The target is the mRNA interferase YafQ from Pasteurellaceae.

Target sequence: MNQPLPIKEIEMAKEFKRDLVQLAKKAPHLFVHPRYLEAMHCLTNGLTLPAEYKNHPLKNNLKGYMDCHILNDLVLIYKIEQQCLKLVRLNTHSEVFA

Starting 90-residue minibinder: EIRVRIEDGGELKEAKLEPVPKAELAEIDFSEAYKAAKPGRPVVKVPAVERKNKKGKLVDQLYLVVVTLDPKTGKPVVNATRLDTEDDDQ

This is the structural model for those sequences.
Amino acid sequence: MNQPLPIKEIEMAKEFKRDLVQLAKKAPHLFVHPRYLEAMHCLTNGLTLPAEYKNHPLKNNLKGYMDCHILNDLVLIYKIEQQCLKLVRLNTHSEVFA
Amino acid sequence: EIRVRIEDGGELKEAKLEPVPKAELAEIDFSEAYKAAKPGRPVVKVPAVERKNKKGKLVDQLYLVVVTLDPKTGKPVVNATRLDTEDDDQ
Repeated sequence: MNQPLPIKEIEMAKEFKRDLVQLAKKAPHLFVHPRYLEAMHCLTNGLTLPAEYKNHPLKNNLKGYMDCHILNDLVLIYKIEQQCLKLVRLNTHSEVFA
Repeated sequence: EIRVRIEDGGELKEAKLEPVPKAELAEIDFSEAYKAAKPGRPVVKVPAVERKNKKGKLVDQLYLVVVTLDPKTGKPVVNATRLDTEDDDQ
């Protein structure tokens, strides 16, 4: 079986930490939600996200970053380089793309 | 072993992951992380635990939790750091 390389490092943008704080107030159950847990597991272990996450690359000013739909209106913006998971945003589509 | 860095003031600073007392984490459900943890495959969670801040206000304390599998014992090892928030001071 061809195994992808796991992540050695996680980097969190200031905006990501701010998004986490807002979610802890507005939707604390997210952090135990099965889809959130699965997405974080897959990304940190270098596993392919299931198709329902609609994982896809972004364009223009976010070129090089990925968009992953944790829930219908919850997107995760991230980038993986050299076994480093760079977490940039975790928020509603309107907040991320405003 | 996973290193965690968080941007603060335009600089990436290492988050020091330390064992957290079981009582503080008692309300966090680690069951899925324990099942998923494998050698070389860490599991990362960001749970929130309700607690009173130093002003006595109820806030949700965020933790960055990394679960790994101890290769000697085969048991999960939980290390965490608290994520400081601006709302903790209100």

All structures and effects on binding are a prediction model's estimates, presumably reasonable but never measured.

The first candidate carries Ile2→Asp, in a binder loop that rests against target Lys8, Glu9 and Ile10. It ranks far lower than the starting design, which remains the running best. No reliable pose emerges, but aspartate plausibly gives up nonpolar packing and puts a negative charge beside target Glu9.

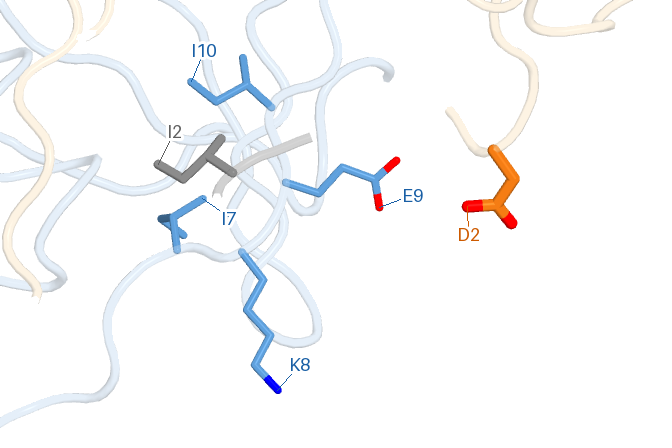
Ile2→Asp laid onto the earlier pose near target Ile7 to Ile10, with the old side chain gray, the new one orange and target residues blue. These views use one predicted model apiece and draw its polar contacts as dashes; the discussion ignores those that don't recur across predictions.

The next candidate combines Ile2→Trp with Arg5→Met and Ile6→Leu in the binder's first strand. Arg5 forms salt bridges with target Glu9 and Glu11, and Ile6 lies against target Met12. Computed binding goes down sharply, and the binder's placement is uncertain. Losing the salt bridges is a plausible cause, although the three effects cannot be separated.

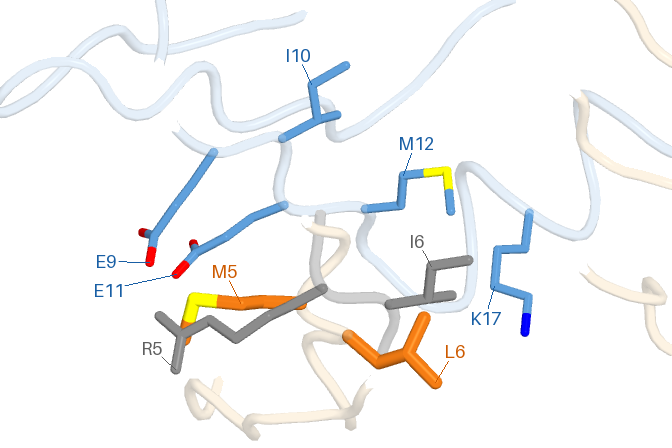
Arg5→Met and Ile6→Leu beside target Glu9, Glu11 and Met12.

Ile6→Lys alone replaces the binder side chain that meets target Met12. Predicted binding is much weaker. There is no dependable pose, but a charged group probably suits this nonpolar contact poorly.

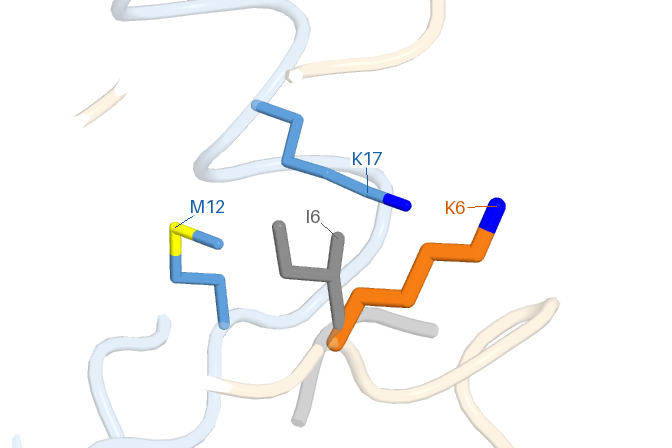
Ile6→Lys near target Met12 and Lys17.

Ile6→Trp comes with Ala48→Ile and Leu62→Tyr, in the fourth and fifth strands. Binder Ala48 grazes target Ala24 and Phe31, while Leu62 covers target Leu20, Val21 and Ala24. The candidate ranks lower, with its pose unresolved. Three larger side chains may crowd the interface, but none can be singled out.

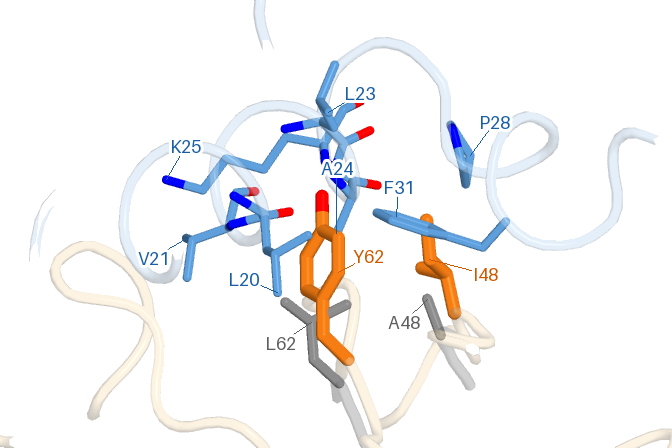
Leu62→Tyr and Ala48→Ile laid onto the earlier pose near target Leu20, Val21, Ala24 and Phe31.

Ile6→Ala shortens the side chain facing target Met12. Computed binding goes down, again without a trustworthy pose. Together with the lysine result, this suggests that the position benefits from a sizeable hydrophobic residue suited to a strand.

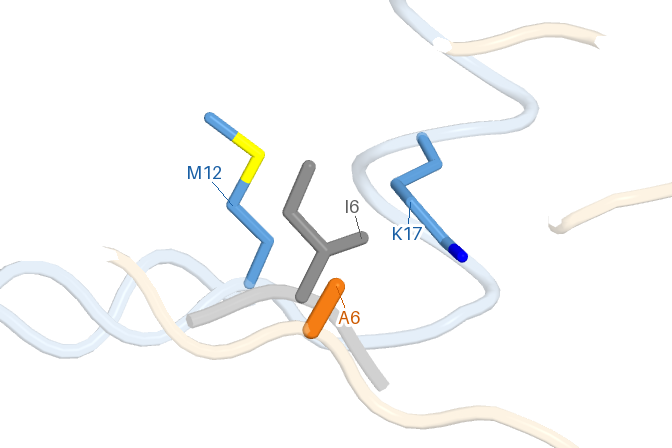
Ile6→Ala near target Met12 and Lys17.

Val46→Ile adds one carbon to a binder loop residue that contacts target Leu20 and Phe31. The candidate ranks higher and becomes the running best. Ile46 meets target Phe16, Leu20 and Met40, and binder Leu83 now reaches target Met12. The longer side chain probably fills this hydrophobic patch more completely.

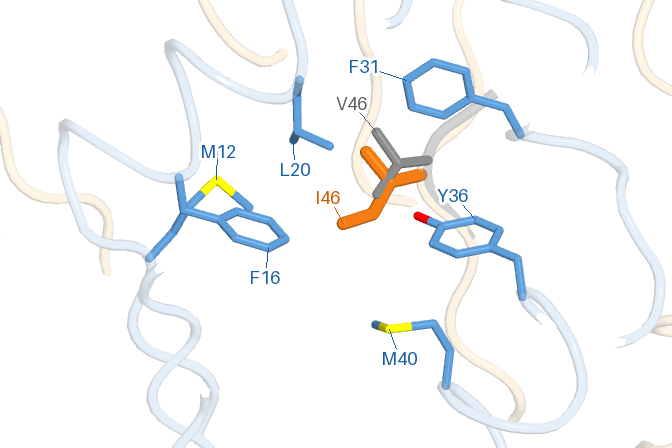
Val46→Ile among target Phe16, Leu20, Phe31 and Met40.

Arg41→Tyr alters a binder loop residue lying against target Asn45. Predicted binding is weaker. Tyr41 contacts target Leu37 instead, the pose shifts, and binder Val44, Leu62 and Leu83 lose contact with target Ile10, Phe31 and Met12, respectively. The ring may be accommodated at the expense of packing elsewhere.

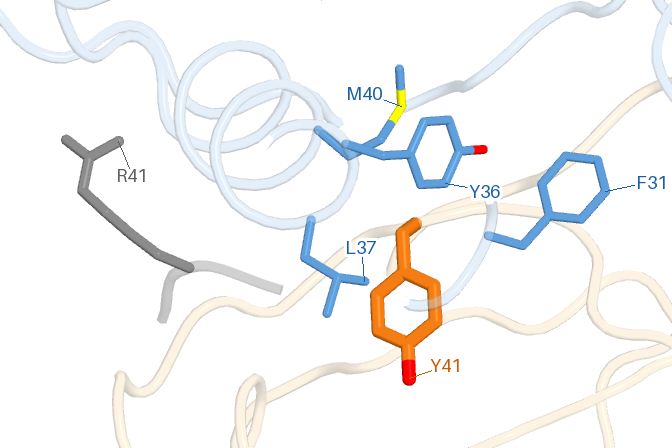
Arg41→Tyr near target Tyr36, Leu37 and Met40, with the old binder laid onto the new pose.

In the binder's third strand, Lys45→Phe replaces a residue that only brushes target Leu37. Computed binding goes up, and the substitution joins Ile46 in the running best. Phe45 packs against target Val32 and Leu37, and contacts with target Pro34 and His41 appear elsewhere, though some others are lost. This nonpolar surface likely prefers a hydrophobic partner to a charged one.

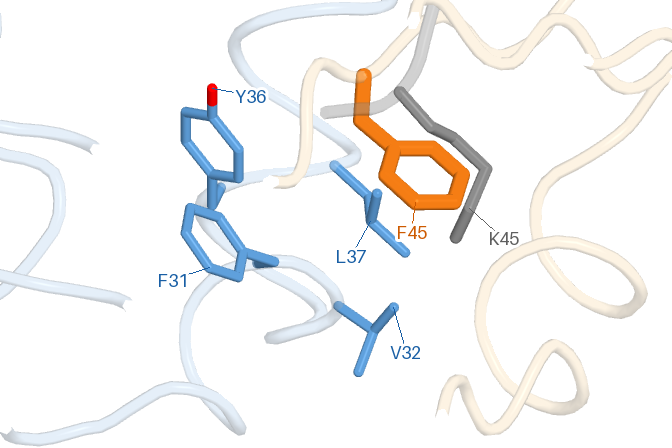
Lys45→Phe beside target Phe31, Val32, Tyr36 and Leu37.

Ile2→Leu changes the branching of a residue that now touches target Glu9 and Ile10. The ranking is essentially unchanged, so isoleucine stays. Leu2 spans target Ile7 to Ile10, suggesting that either aliphatic shape serves here.

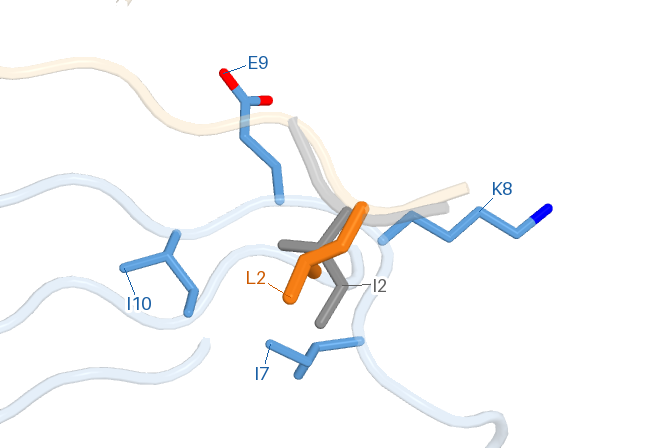
Ile2→Leu along target Ile7, Lys8, Glu9 and Ile10.

Glu7→Asp shortens a first-strand residue that hydrogen-bonds to the backbone of target Met12 and Lys14 and sits near the like charge of target Glu15. The candidate ranks lower. Asp7 keeps the Met12 pairing and avoids Glu15, but loses the bond to Lys14. The longer reach of glutamate may matter, although contacts also change elsewhere.

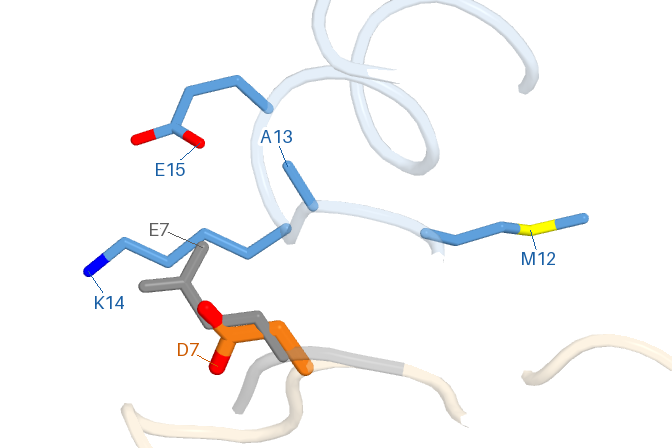
Glu7→Asp beside target Met12, Ala13, Lys14 and Glu15.

Phe45→Met puts a flexible chain where the binder's ring meets target Val32 and Leu37. Predicted binding is about the same, and phenylalanine is retained. Met45 keeps only the Leu37 contact, so hydrophobic cover there seems more important than aromaticity.

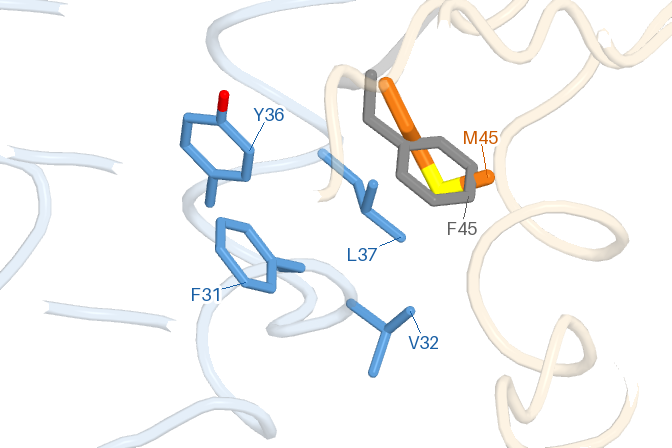
Phe45→Met near target Val32, Tyr36 and Leu37.

In the binder's second helix, Glu32→Gly removes a side chain that leans on target Pro34. Computed binding goes down. Gly32 only skims target Val32 and Leu37. Reduced packing and glycine's tendency to loosen helices are both possible reasons.

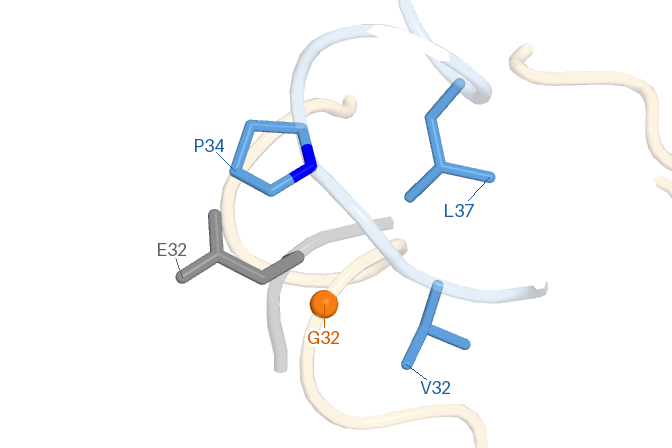
Glu32→Gly near target Val32, Pro34 and Leu37.

Arg41→Asn, Ala48→Leu and Asp88→Ser are tested together. Binder Arg41 contacts target His41, Asn45 and Leu47, Ala48 meets target Leu20, and loop residue Asp88 scarcely reaches target Lys17. The candidate ranks about level with the running best and is not kept. Leu48 adds target Val21 and Phe31, Asn41 gives up target Leu47, and Ser88 has no consistent partner. Other losses, including a salt bridge to target Lys25, may offset the added packing.

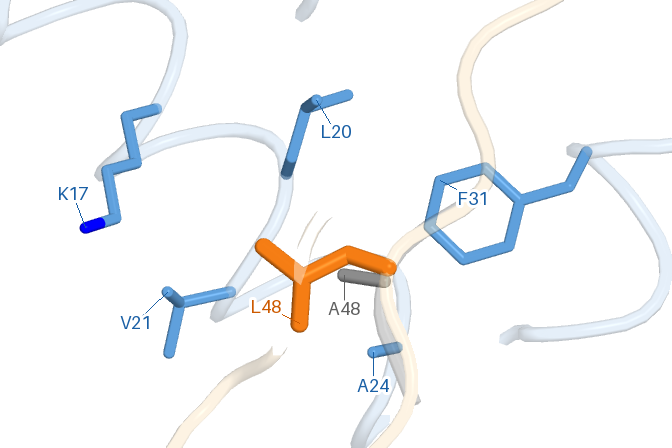
Ala48→Leu among target Leu20, Val21, Ala24 and Phe31.

Glu32→Trp places a large ring at the helix position touching target Pro34. Computed binding holds roughly steady, and glutamate stays. Trp32 lies on target Leu37 instead, with mixed changes elsewhere. Given the glycine result, having a side chain here may count for more than the particular contact.

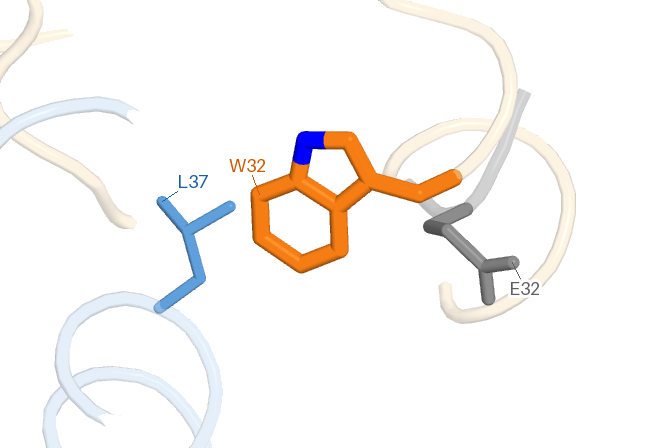
Glu32→Trp beside target Leu37, with the old binder laid onto the new pose.

Another candidate combines Ala33→Val, Phe45→Ser and Asp60→Leu. Binder Ala33, in the second helix, lightly touches target Leu37, and Phe45 covers target Val32 and Leu37. Asp60, in the fifth strand, contacts target Val21 and forms the salt bridge with Lys25. Predicted binding is weaker. Val33 meets target Leu37, Ser45 hydrogen-bonds to the backbone of target Phe31, and Leu60 rests on target Ala24 and Lys25. Lost hydrophobic cover at position 45 would fit the earlier results, but the missing salt bridge may also contribute.

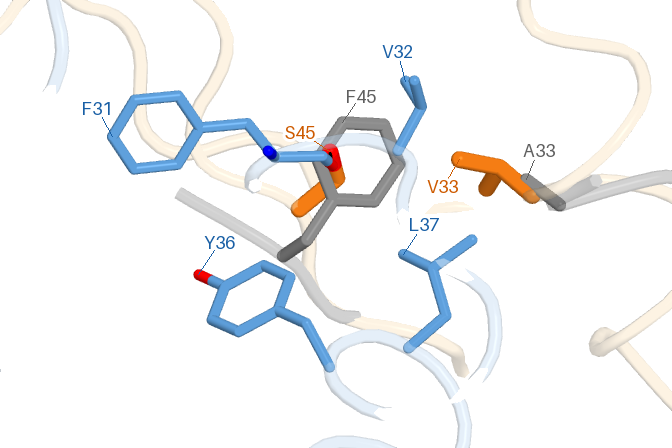
Phe45→Ser and Ala33→Val near target Phe31, Val32 and Leu37.

Ala36→Phe, Arg41→Gln and Asp84→Trp are applied together. Binder Ala36, in the second helix, and Asp84, in the sixth strand, have no lasting target contact, while Arg41 touches target His41, Asn45 and Leu47. Computed binding goes up, and all three enter the running best. Phe36 packs against target Pro34, Leu37, Glu38 and His41, with a backbone hydrogen bond to that histidine. Gln41 keeps target Asn45 and Leu47, and Trp84 lies on target Lys17 and Val21. The two rings probably enlarge the buried surface, although no substitution is tested alone.

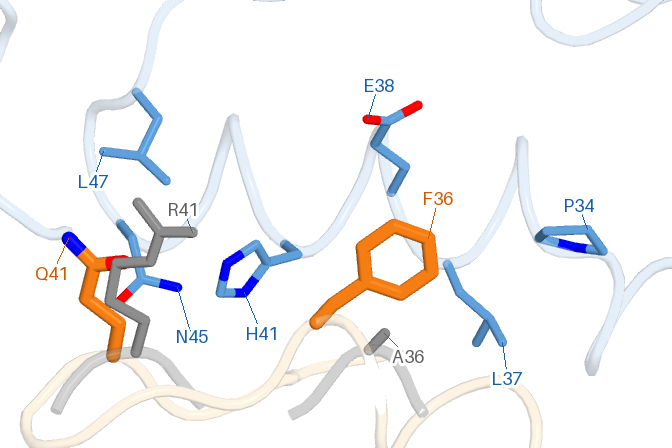
Arg41→Gln and Ala36→Phe beside target Pro34, Leu37, Glu38, His41, Asn45 and Leu47.

Asp60→Glu lengthens the binder side chain that touches target Val21 and pairs with Lys25. Predicted binding is little changed, so aspartate remains. Glu60 contacts target Val21, Ala24 and Lys25 without the salt bridge, suggesting that this charge pair is dispensable or that packing compensates.

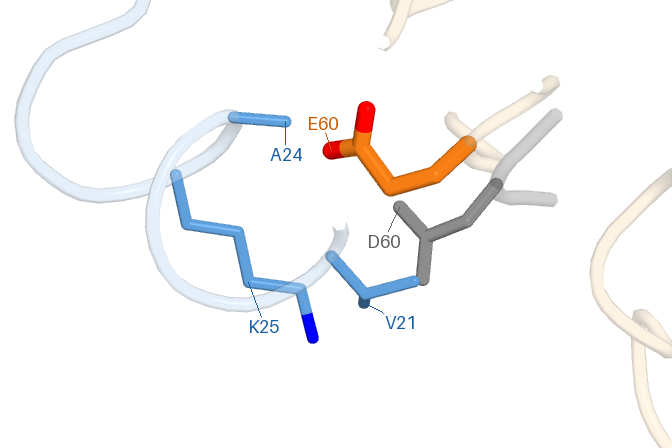
Asp60→Glu near target Val21, Ala24 and Lys25.

The best design overall carries Ala36→Phe, Arg41→Gln, Lys45→Phe, Val46→Ile and Asp84→Trp. It ranks far higher than the start, and its interface is predicted with confidence.

Final sequence: EIRVRIEDGGELKEAKLEPVPKAELAEIDFSEAYKFAKPGQPVVFIPAVERKNKKGKLVDQLYLVVVTLDPKTGKPVVNATRLWTEDDDQ

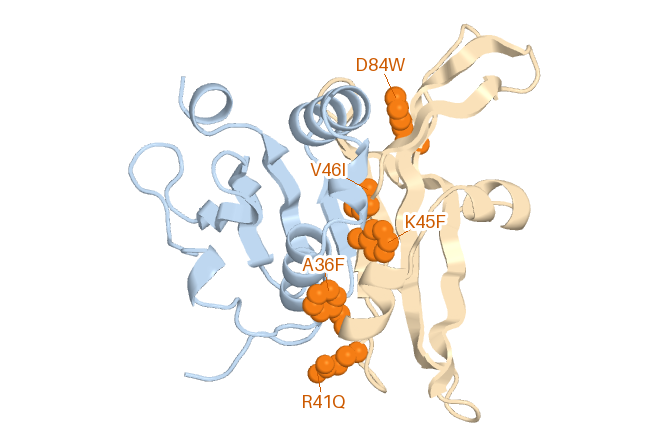
The final complex, with the target pale blue, the binder pale orange and side chains that differ from the start as orange spheres.

The predictions favor a binder whose first strand pairs, through the backbone of Arg3, Arg5 and Glu7, with target Lys8, Ile10 and Met12. Along this edge, the arginines complement target Glu9 and Glu11. Binder position 2 takes isoleucine or leucine, position 6 does best with isoleucine, and position 7 prefers glutamate to aspartate.

Against the target's helices, the predictions favor hydrophobic side chains: isoleucine at binder position 46 near target Leu20, and phenylalanine or methionine at 45 over target Leu37, with binder Leu62 packing alongside. Binder Phe36, Gln41 and Trp84 are favored as a set, while position 32 accepts glutamate or tryptophan and position 60 either acidic residue. The computed results argue against aspartate at binder position 2, lysine or alanine at 6, glycine at 32 and tyrosine at 41. Less directly, they also argue against removing Arg5 or placing a small polar residue at 45.